# A nanobody against a Rhodospirillales helix-turn-helix protein

The surface covered by this nanobody, on a helix-turn-helix protein from Rhodospirillales, comprised two helical stretches and adjoining loops. All structures and outcomes here were computed predictions, untested by experiment.

Target: MYHKTDVHIGHKIRERRIAKGLSQAALAEQLGITFQQIQKYESGANRVGGSRLWDLSKALGVPVGYFFEGLEKEGTAAQAGGPPLSRQSLELARAINAIPEGDIKEQVIRLVKAFTKSG

Starting nanobody: QVQLQESGGGLVQAGGSLRLSCTYSGQTGNIVRMGWFRQAPGKERETVATINTITGRTQYADAVKGRFTISRDNAKDTVYLEMNSLKPEDTAVYYCASRRYVGNRRTDWNWGQGTQVTVSS

In silico complex, binder last:
């Protein structure tokens, strides 16, 4: 049974590899592994360890967080806010800044960041 | 292209140590391998040590295992070869080399000018 997160990471690896015009064999050679290992990572059949995910981020030219993008959209209703800032967004920022410094302000900011990240 | 500048060569007594340095510059994007090679008089150029610049994994020729260590400092764009327990047979010109990927194709090795290492008995 494949873990949903491993499948998602695998799909992101494949998407980025194809976007860079790399074959599975070329990516595998850069990492010093077999293309069968790349195939298994991309399907989610093999879990990608932390060190290997870091190596993949360097080989594919993306930050490590790339592989987790969109994961929360499958389980949440939150949507990313888009630039440029609207009048409402500016008014919200002003309201948040007016909250006194402390735990409550930090919690509100944390919530807003979760909302703006879509996940 | 990638420019390579070796330093640290010289004359040393058998059993001694040297540290070679190789600073790389220019179009260093997509470098996937770096290494040290050597060529003794009358012999063909041979691999001494290589490092995978993505994973950090190293490989060594049997003749130098346990005595030489390749490493790199990404902040300084420098690759090192620590050479310990040197032997007269280690006498050679040592070359730094780099290899890149362009698309799906791995390039040929790109060579530095070399630095002489001489180990006296």
């Amino acid at each position: 049974m494949y873990h949903k997160t491993d499948v998602h990471i695998g799909h992101k690896i494949r998407e980025r590899r194809i976007a860079k015009g790399l074959s599975q064999a070329a990516l595998a050679e850069q990492l010093g592994i077999t293309f069968q290992q790349i195939q298994k990572y991309e399907s989610g059949a093999n879990r990608v360890g932390g060190s290997r995910l870091w190596d993949l981020s360097k080989a594919l030219g993306v930050p490590v967080g790339y592989f987790f993008e969109g994961l929360e959209k499958e389980g949440t209703a939150a949507q990313a806010g888009g630039p440029p800032l609207s009048r409402q967004s500016l008014e919200l920022a002003r309201a948040i800044n007016a909250i006194p410094e402390g735990d409550i302000k930090e919690q509100v900011i944390r919530l807003v960041k979760a909302f703006t990240k879509s996940g | 292209q990638v420019q390579l500048q070796e330093s640290g060569g010289g004359l040393v007594q058998a059993g001694g140590s040297l540290r070679l340095s190789c600073t790389y510059s220019g179009q260093t994007g997509n470098i996937v391998r770096m290494g040290w090679f050597r060529q003794a008089p009358g012999k063909e150029r041979e691999t001494v040590a290589t490092i995978n610049t993505i994973t950090g994994r190293t490989q060594y020729a049997d003749a130098v295992k346990g005595r030489f260590t390749i490493s790199r400092d990404n902040a300084k764009d420098t690759v090192y070869l620590e050479m310990n327990s040197l032997k007269p047979e280690d006498t050679a010109v040592y070359y730094c080399a780099s290899r890149r990927y362009v698309g799906n194709r791995r390039t040929d090795w790109n060579w530095g000018q070399g630095t002489q290492v001489t180990v006296s008995s």

Numbering is sequential along each chain. The target's helices presented Ala26, Glu29, Gln30, Leu31, Asp55 and Ala59, and a loop presented Gly21 to Ser23. Each mutant was compared with the parent, the best nanobody so far.

## Mutant 1

For Arg33Lys + Asn52Gln + Gly103Leu, the model expected binding to fall steeply. Arg33 (CDR1) had hydrogen-bonded to the target backbone at Glu29 and Gln30, and Asn52 (CDR2) at Gln30; Gly103 (CDR3) had grazed target Leu22. No reliable pose emerged, perhaps because even conservative replacements misplace hydrogen-bond donors.

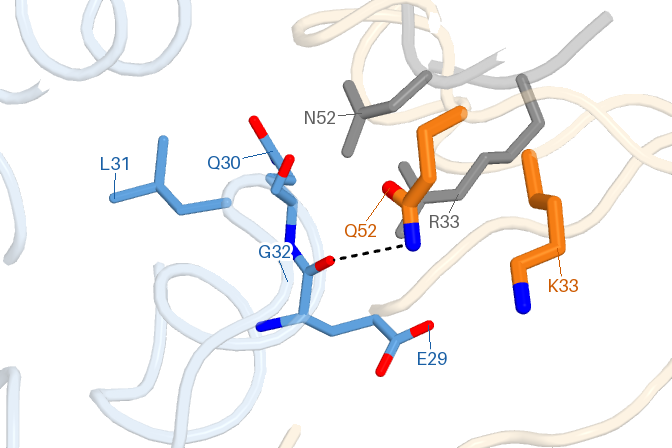
Asn52Gln and Arg33Lys near target Glu29 and Gln30, with old side chains gray, new ones orange and target residues blue. Throughout, dashed lines are the polar contacts of just the one model drawn; some don't hold up in repeat predictions, and the text doesn't count them.

## Mutant 2

The predicted effect of Val32Phe + Tyr101Leu + Asn104Gly was strongly unfavorable for binding. Val32 (CDR1) had rested against target Gln30. In CDR3, Tyr101 had covered target Ala26, Glu29 and Gln30 and hydrogen-bonded to Glu29, while Asn104 had bonded to the loop backbone. Neither replacement there retained a polar side chain, and placement became uncertain.

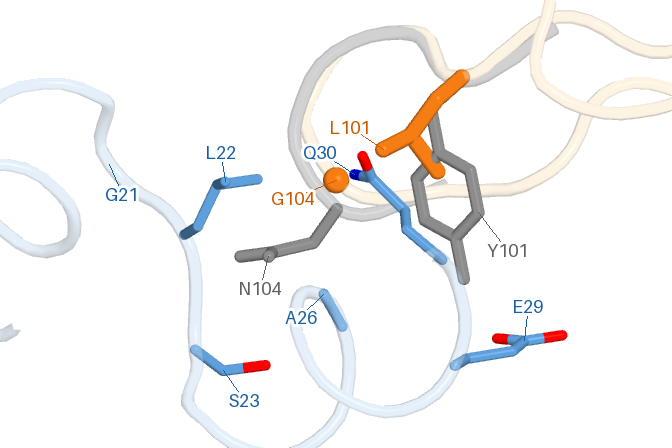
Tyr101Leu and Asn104Gly overlaid on the parent's pose, near target Ser23 and Glu29.

## Mutant 3

The computed verdict on Val32Phe + Asn104Gly + Thr107Ala was improved binding, making this the parent. The larger Phe32 reached target Glu29 as well as Gln30. Gly104 only brushed the loop, but Tyr101 gained contact with target Leu22, and Arg106 packed against its salt-bridge partner, target Glu29. Arg33 lost its backbone bonds, Thr55 lost contact with target Asp55, and position 107 still made no steady contact. Added packing may have outweighed the losses, although no substitution was isolated.

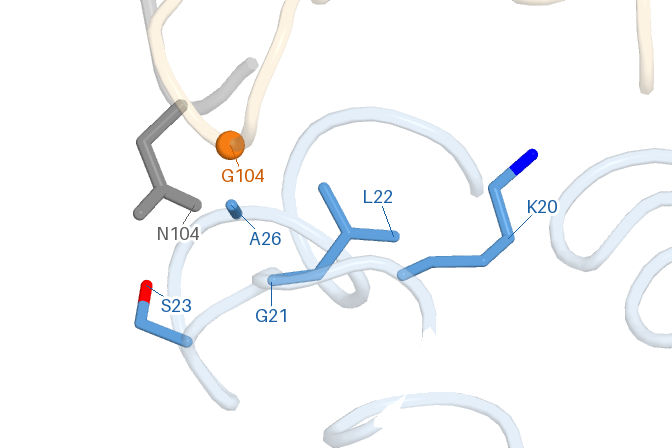
Asn104Gly beside target Lys20, Gly21, Leu22 and Ser23.

## Mutant 4

Between Asn30Ser + Tyr101Trp + Arg106Trp and the parent, the parent held a large predicted binding advantage. Asn30 (CDR1) had hydrogen-bonded to target Lys20, and both Tyr101 and Arg106 had engaged target Glu29. Tryptophan supplies neither a hydroxyl nor a positive charge, which may explain why no convincing complex formed.

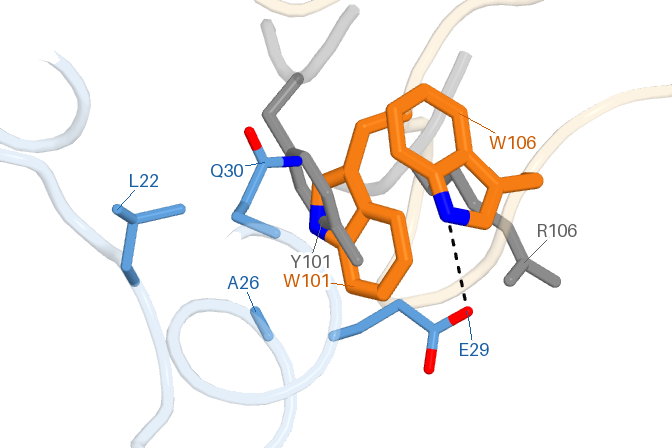
Tyr101Trp and Arg106Trp near target Ala26 and Glu29.

## Mutant 5

When Ile54Val + Thr55Lys + Arg106Ser was tried, modelled binding dropped sharply. In CDR2, Ile54 had lain against target Gln30, Asp55 and Ala59, and Thr55 against Leu31. Shortening the first, charging the second and removing Arg106's salt bridge could each have contributed to the unresolved pose.

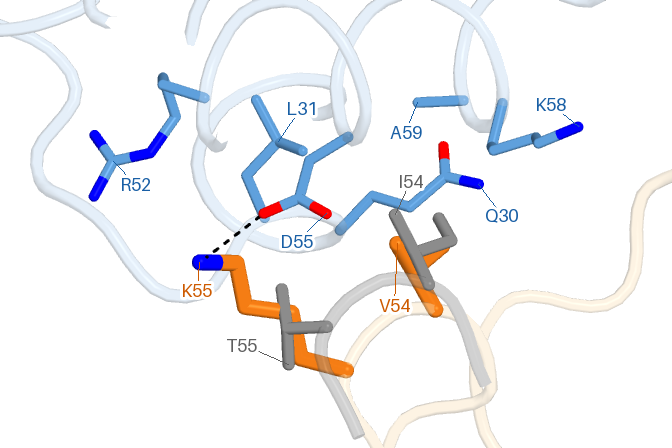
Ile54Val and Thr55Lys near target Leu31, Asp55 and Ala59.

## Mutant 6

For Phe32Val + Tyr101Leu + Gly103Ser, the model expected much weaker binding and found no dependable pose. Both rings that had covered target Gln30 were removed, plausibly thinning the packing. Gly103 had only skimmed target Gly21 and Arg94.

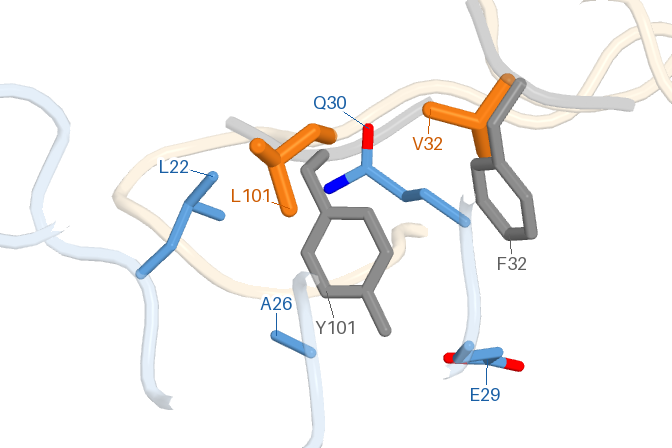
Tyr101Leu and Phe32Val overlaid on the parent's pose, near target Glu29 and Gln30.

## Mutant 7

Tyr101Leu alone had a strongly unfavorable predicted effect on binding. Tyrosine had spanned target Leu22, Ala26 and Gln30 while hydrogen-bonding to Glu29. Leucine is shorter and lacks the hydroxyl, and the mutant could not be placed reliably. This parent apparently depended on the ring, its hydrogen bond or both.

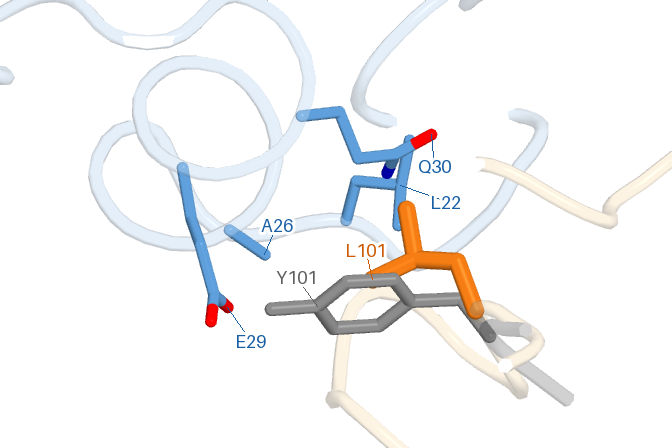
Tyr101Leu overlaid on the parent's pose, near target Leu22, Ala26, Glu29 and Gln30.

## Mutant 8

The computed verdict on Ile54Arg + Tyr101Ser + Gly104Ser was greatly worsened binding, with no settled pose. Arginine put a long, charged chain where isoleucine had met target Ala59, and Ser101 was probably too short to replace tyrosine's contacts. Gly104 had contributed little directly.

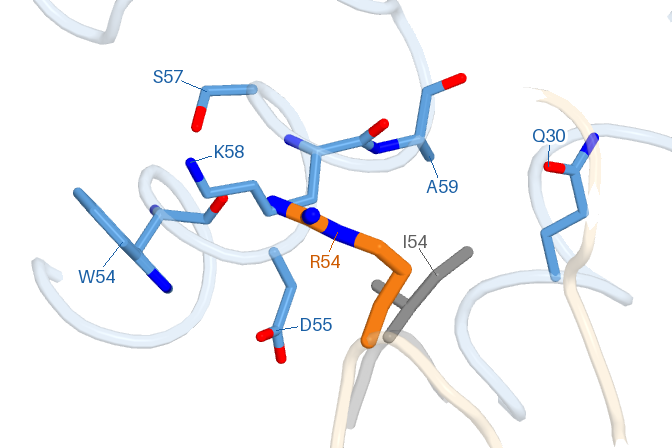
Ile54Arg overlaid on the parent's pose, near target Asp55, Lys58 and Ala59.

## Mutant 9

Against Asn30Glu + Phe32His + Ile54Tyr, the parent had a wide advantage in predicted binding. Glutamate might have paired with Asn30's partner, target Lys20, but no credible pose appeared. Making both residues that packed against target Gln30 more polar may have been costly.

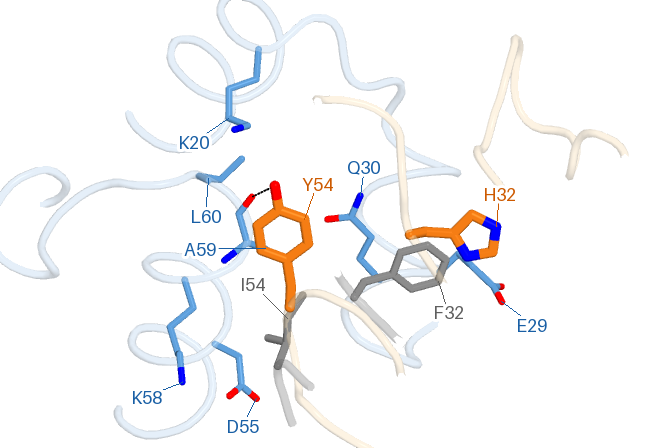
Ile54Tyr and Phe32His near target Glu29, Gln30 and Ala59.

## Mutant 10

With Phe32Val + Tyr101Phe + Arg106Pro, modelled binding dropped steeply and the pose became doubtful. All three original residues had engaged target Glu29, through packing, a hydrogen bond or a salt bridge. Keeping a ring at 101 was not enough in this combination.

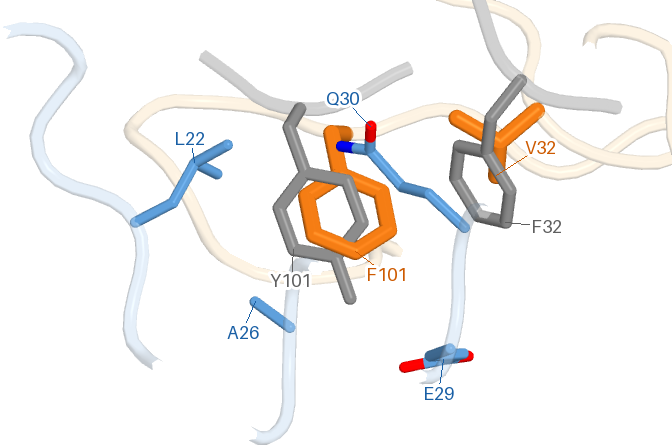
Tyr101Phe and Phe32Val near target Glu29 and Gln30.

## Mutant 11

For Phe32Tyr + Asn52Ser + Arg106Gly, the model expected a large fall in binding. Tyrosine preserved the ring that had lain on target Glu29 and Gln30, but serine may not have reached Gln30's backbone, and glycine could form no salt bridge. No trustworthy pose was available to distinguish these effects.

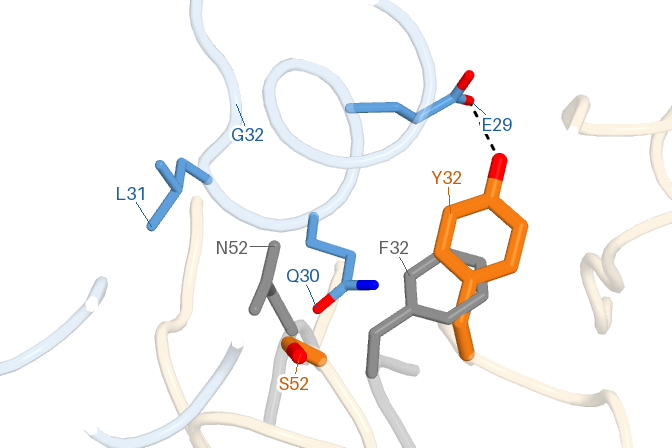
Phe32Tyr and Asn52Ser near target Glu29 and Gln30.

## Mutant 12

The predicted effect of Ile54His was highly unfavorable for binding. This single substitution left the nanobody without a secure placement. The patch formed by target Gln30, Asp55 and Ala59 seemed to suit isoleucine's branched hydrocarbon better than a flat, polar ring, consistent with the earlier mutants at 54.

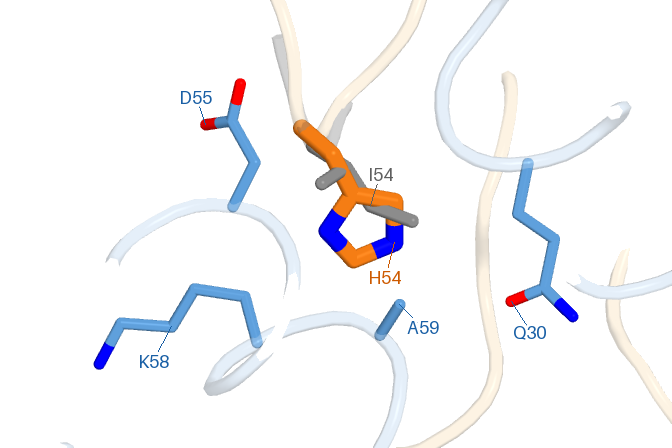
Ile54His overlaid on the parent's pose, near target Gln30, Asp55 and Ala59.

## Mutant 13

The computed verdict on Gly29Ser + Phe32Val + Tyr101Trp was much poorer binding, without a reliable pose. The nanobody's Gly29 (CDR1) had made no steady contact, so suspicion fell on the smaller residue at 32 and the loss of Tyr101's hydroxyl beside target Glu29.

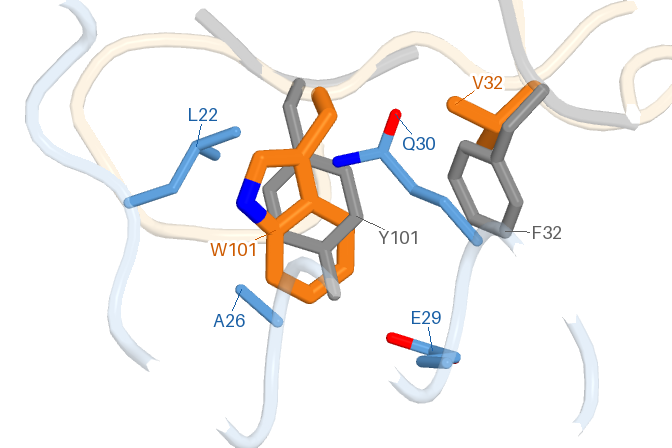
Tyr101Trp and Phe32Val overlaid on the parent's pose, near target Glu29 and Gln30.

## Mutant 14

Between Tyr101Leu + Arg105Tyr + Asp108Glu and the parent, predicted binding favored the mutant, which became the parent. Leu101 still touched target Ala26 and Gln30 but lost Leu22 and the Glu29 hydrogen bond. Tyr105 packed against target Ser23, whereas arginine had made no steady contact; position 108 made none before or after. Arg99 replaced Arg106 as the salt-bridge partner of target Glu29, Gly104 formed a backbone-to-backbone hydrogen bond with Ser23, and Thr55 regained target Asp55. These new CDR3 contacts probably compensated for a substitution that had been harmful alone.

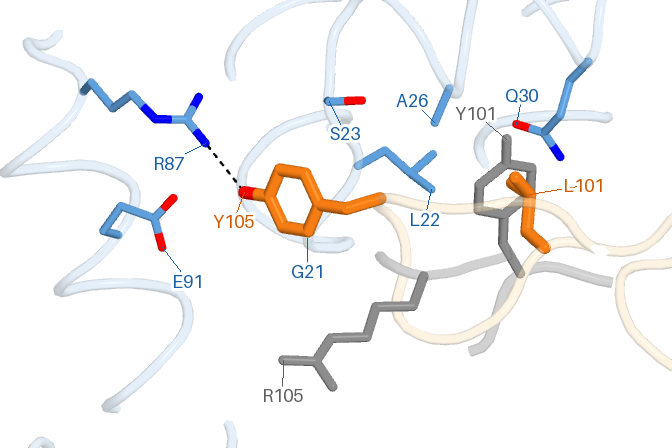
Tyr101Leu and Arg105Tyr near target Ser23, Ala26 and Gln30.

## Mutant 15

When Gly103Ser was tried, modelled binding rose, and the substitution was kept. Glycine had grazed target Gly21, and serine made no steady contact, but the neighboring Gly104 backbone gained another hydrogen bond to target Ser23. Serine, being less flexible, may have helped by shaping CDR3.

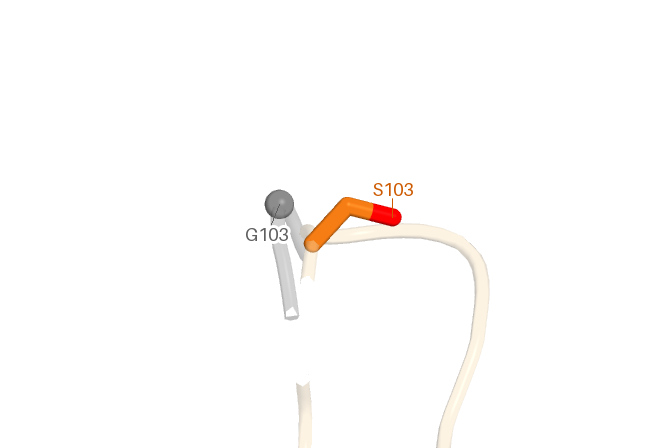
Gly103Ser, with no target residue close enough to be drawn.

## Mutant 16

For Arg33His + Thr55Ile + Leu101Ser, the model expected binding to fall sharply and gave no convincing pose. In this parent, Arg33 had bonded to the backbone of target Glu29, Thr55 had touched Leu31 and Asp55, and Leu101 had met Gln30. Shorter residues at 33 and 101, or a hydrocarbon beside the aspartate, could have been responsible.

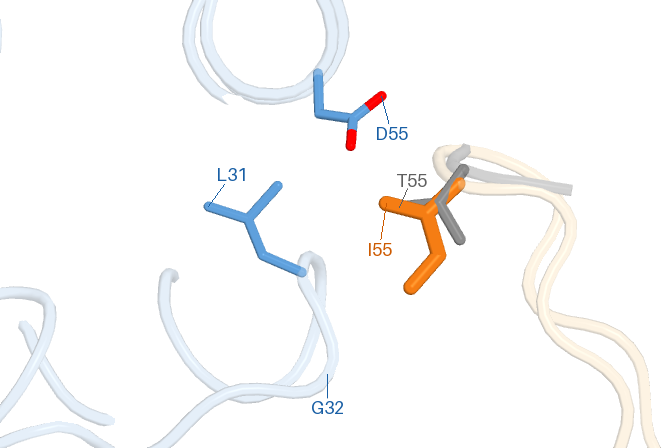
Thr55Ile near target Leu31, Gly32 and Asp55.

## What the target favored

Mutant 15 was the best design, with far better predicted binding than the start and a moderately confident interface. It carried Val32Phe + Tyr101Leu + Gly103Ser + Asn104Gly + Arg105Tyr + Thr107Ala + Asp108Glu.

Final nanobody: QVQLQESGGGLVQAGGSLRLSCTYSGQTGNIFRMGWFRQAPGKERETVATINTITGRTQYADAVKGRFTISRDNAKDTVYLEMNSLKPEDTAVYYCASRRLVSGYRAEWNWGQGTQVTVSS

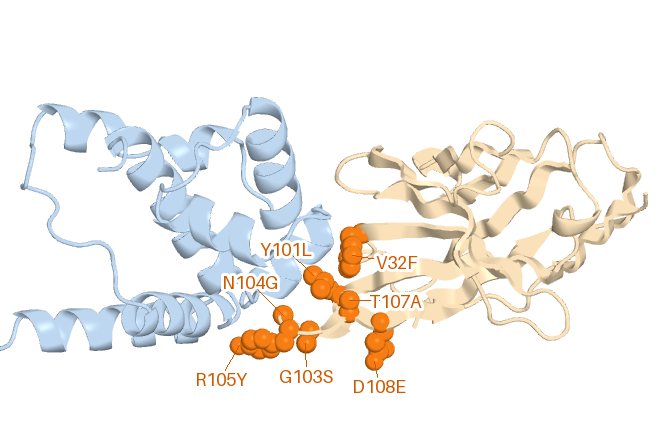
The final complex, target pale blue and nanobody pale orange, with side chains that differ from the start as orange spheres.

The predictions favored surrounding target Gln30 with nonpolar side chains: Phe32, Ile54 and Leu101. Arg33 and Asn52 supplied hydrogen bonds to the helix backbone, and the small, polar Thr55 met target Leu31 and Asp55. Target Glu29 had an arginine partner in every parent, first Arg106 and then Arg99. At target Ser23, the favored arrangement was Tyr105's ring and Gly104's backbone, with serine at 103.

The predictions argued against replacing Ile54, especially with histidine, and against removing Tyr101 without compensating CDR3 contacts. Changes at 33, 52, 55 and 106 also fared poorly, but only in combinations, so those cautions were less certain.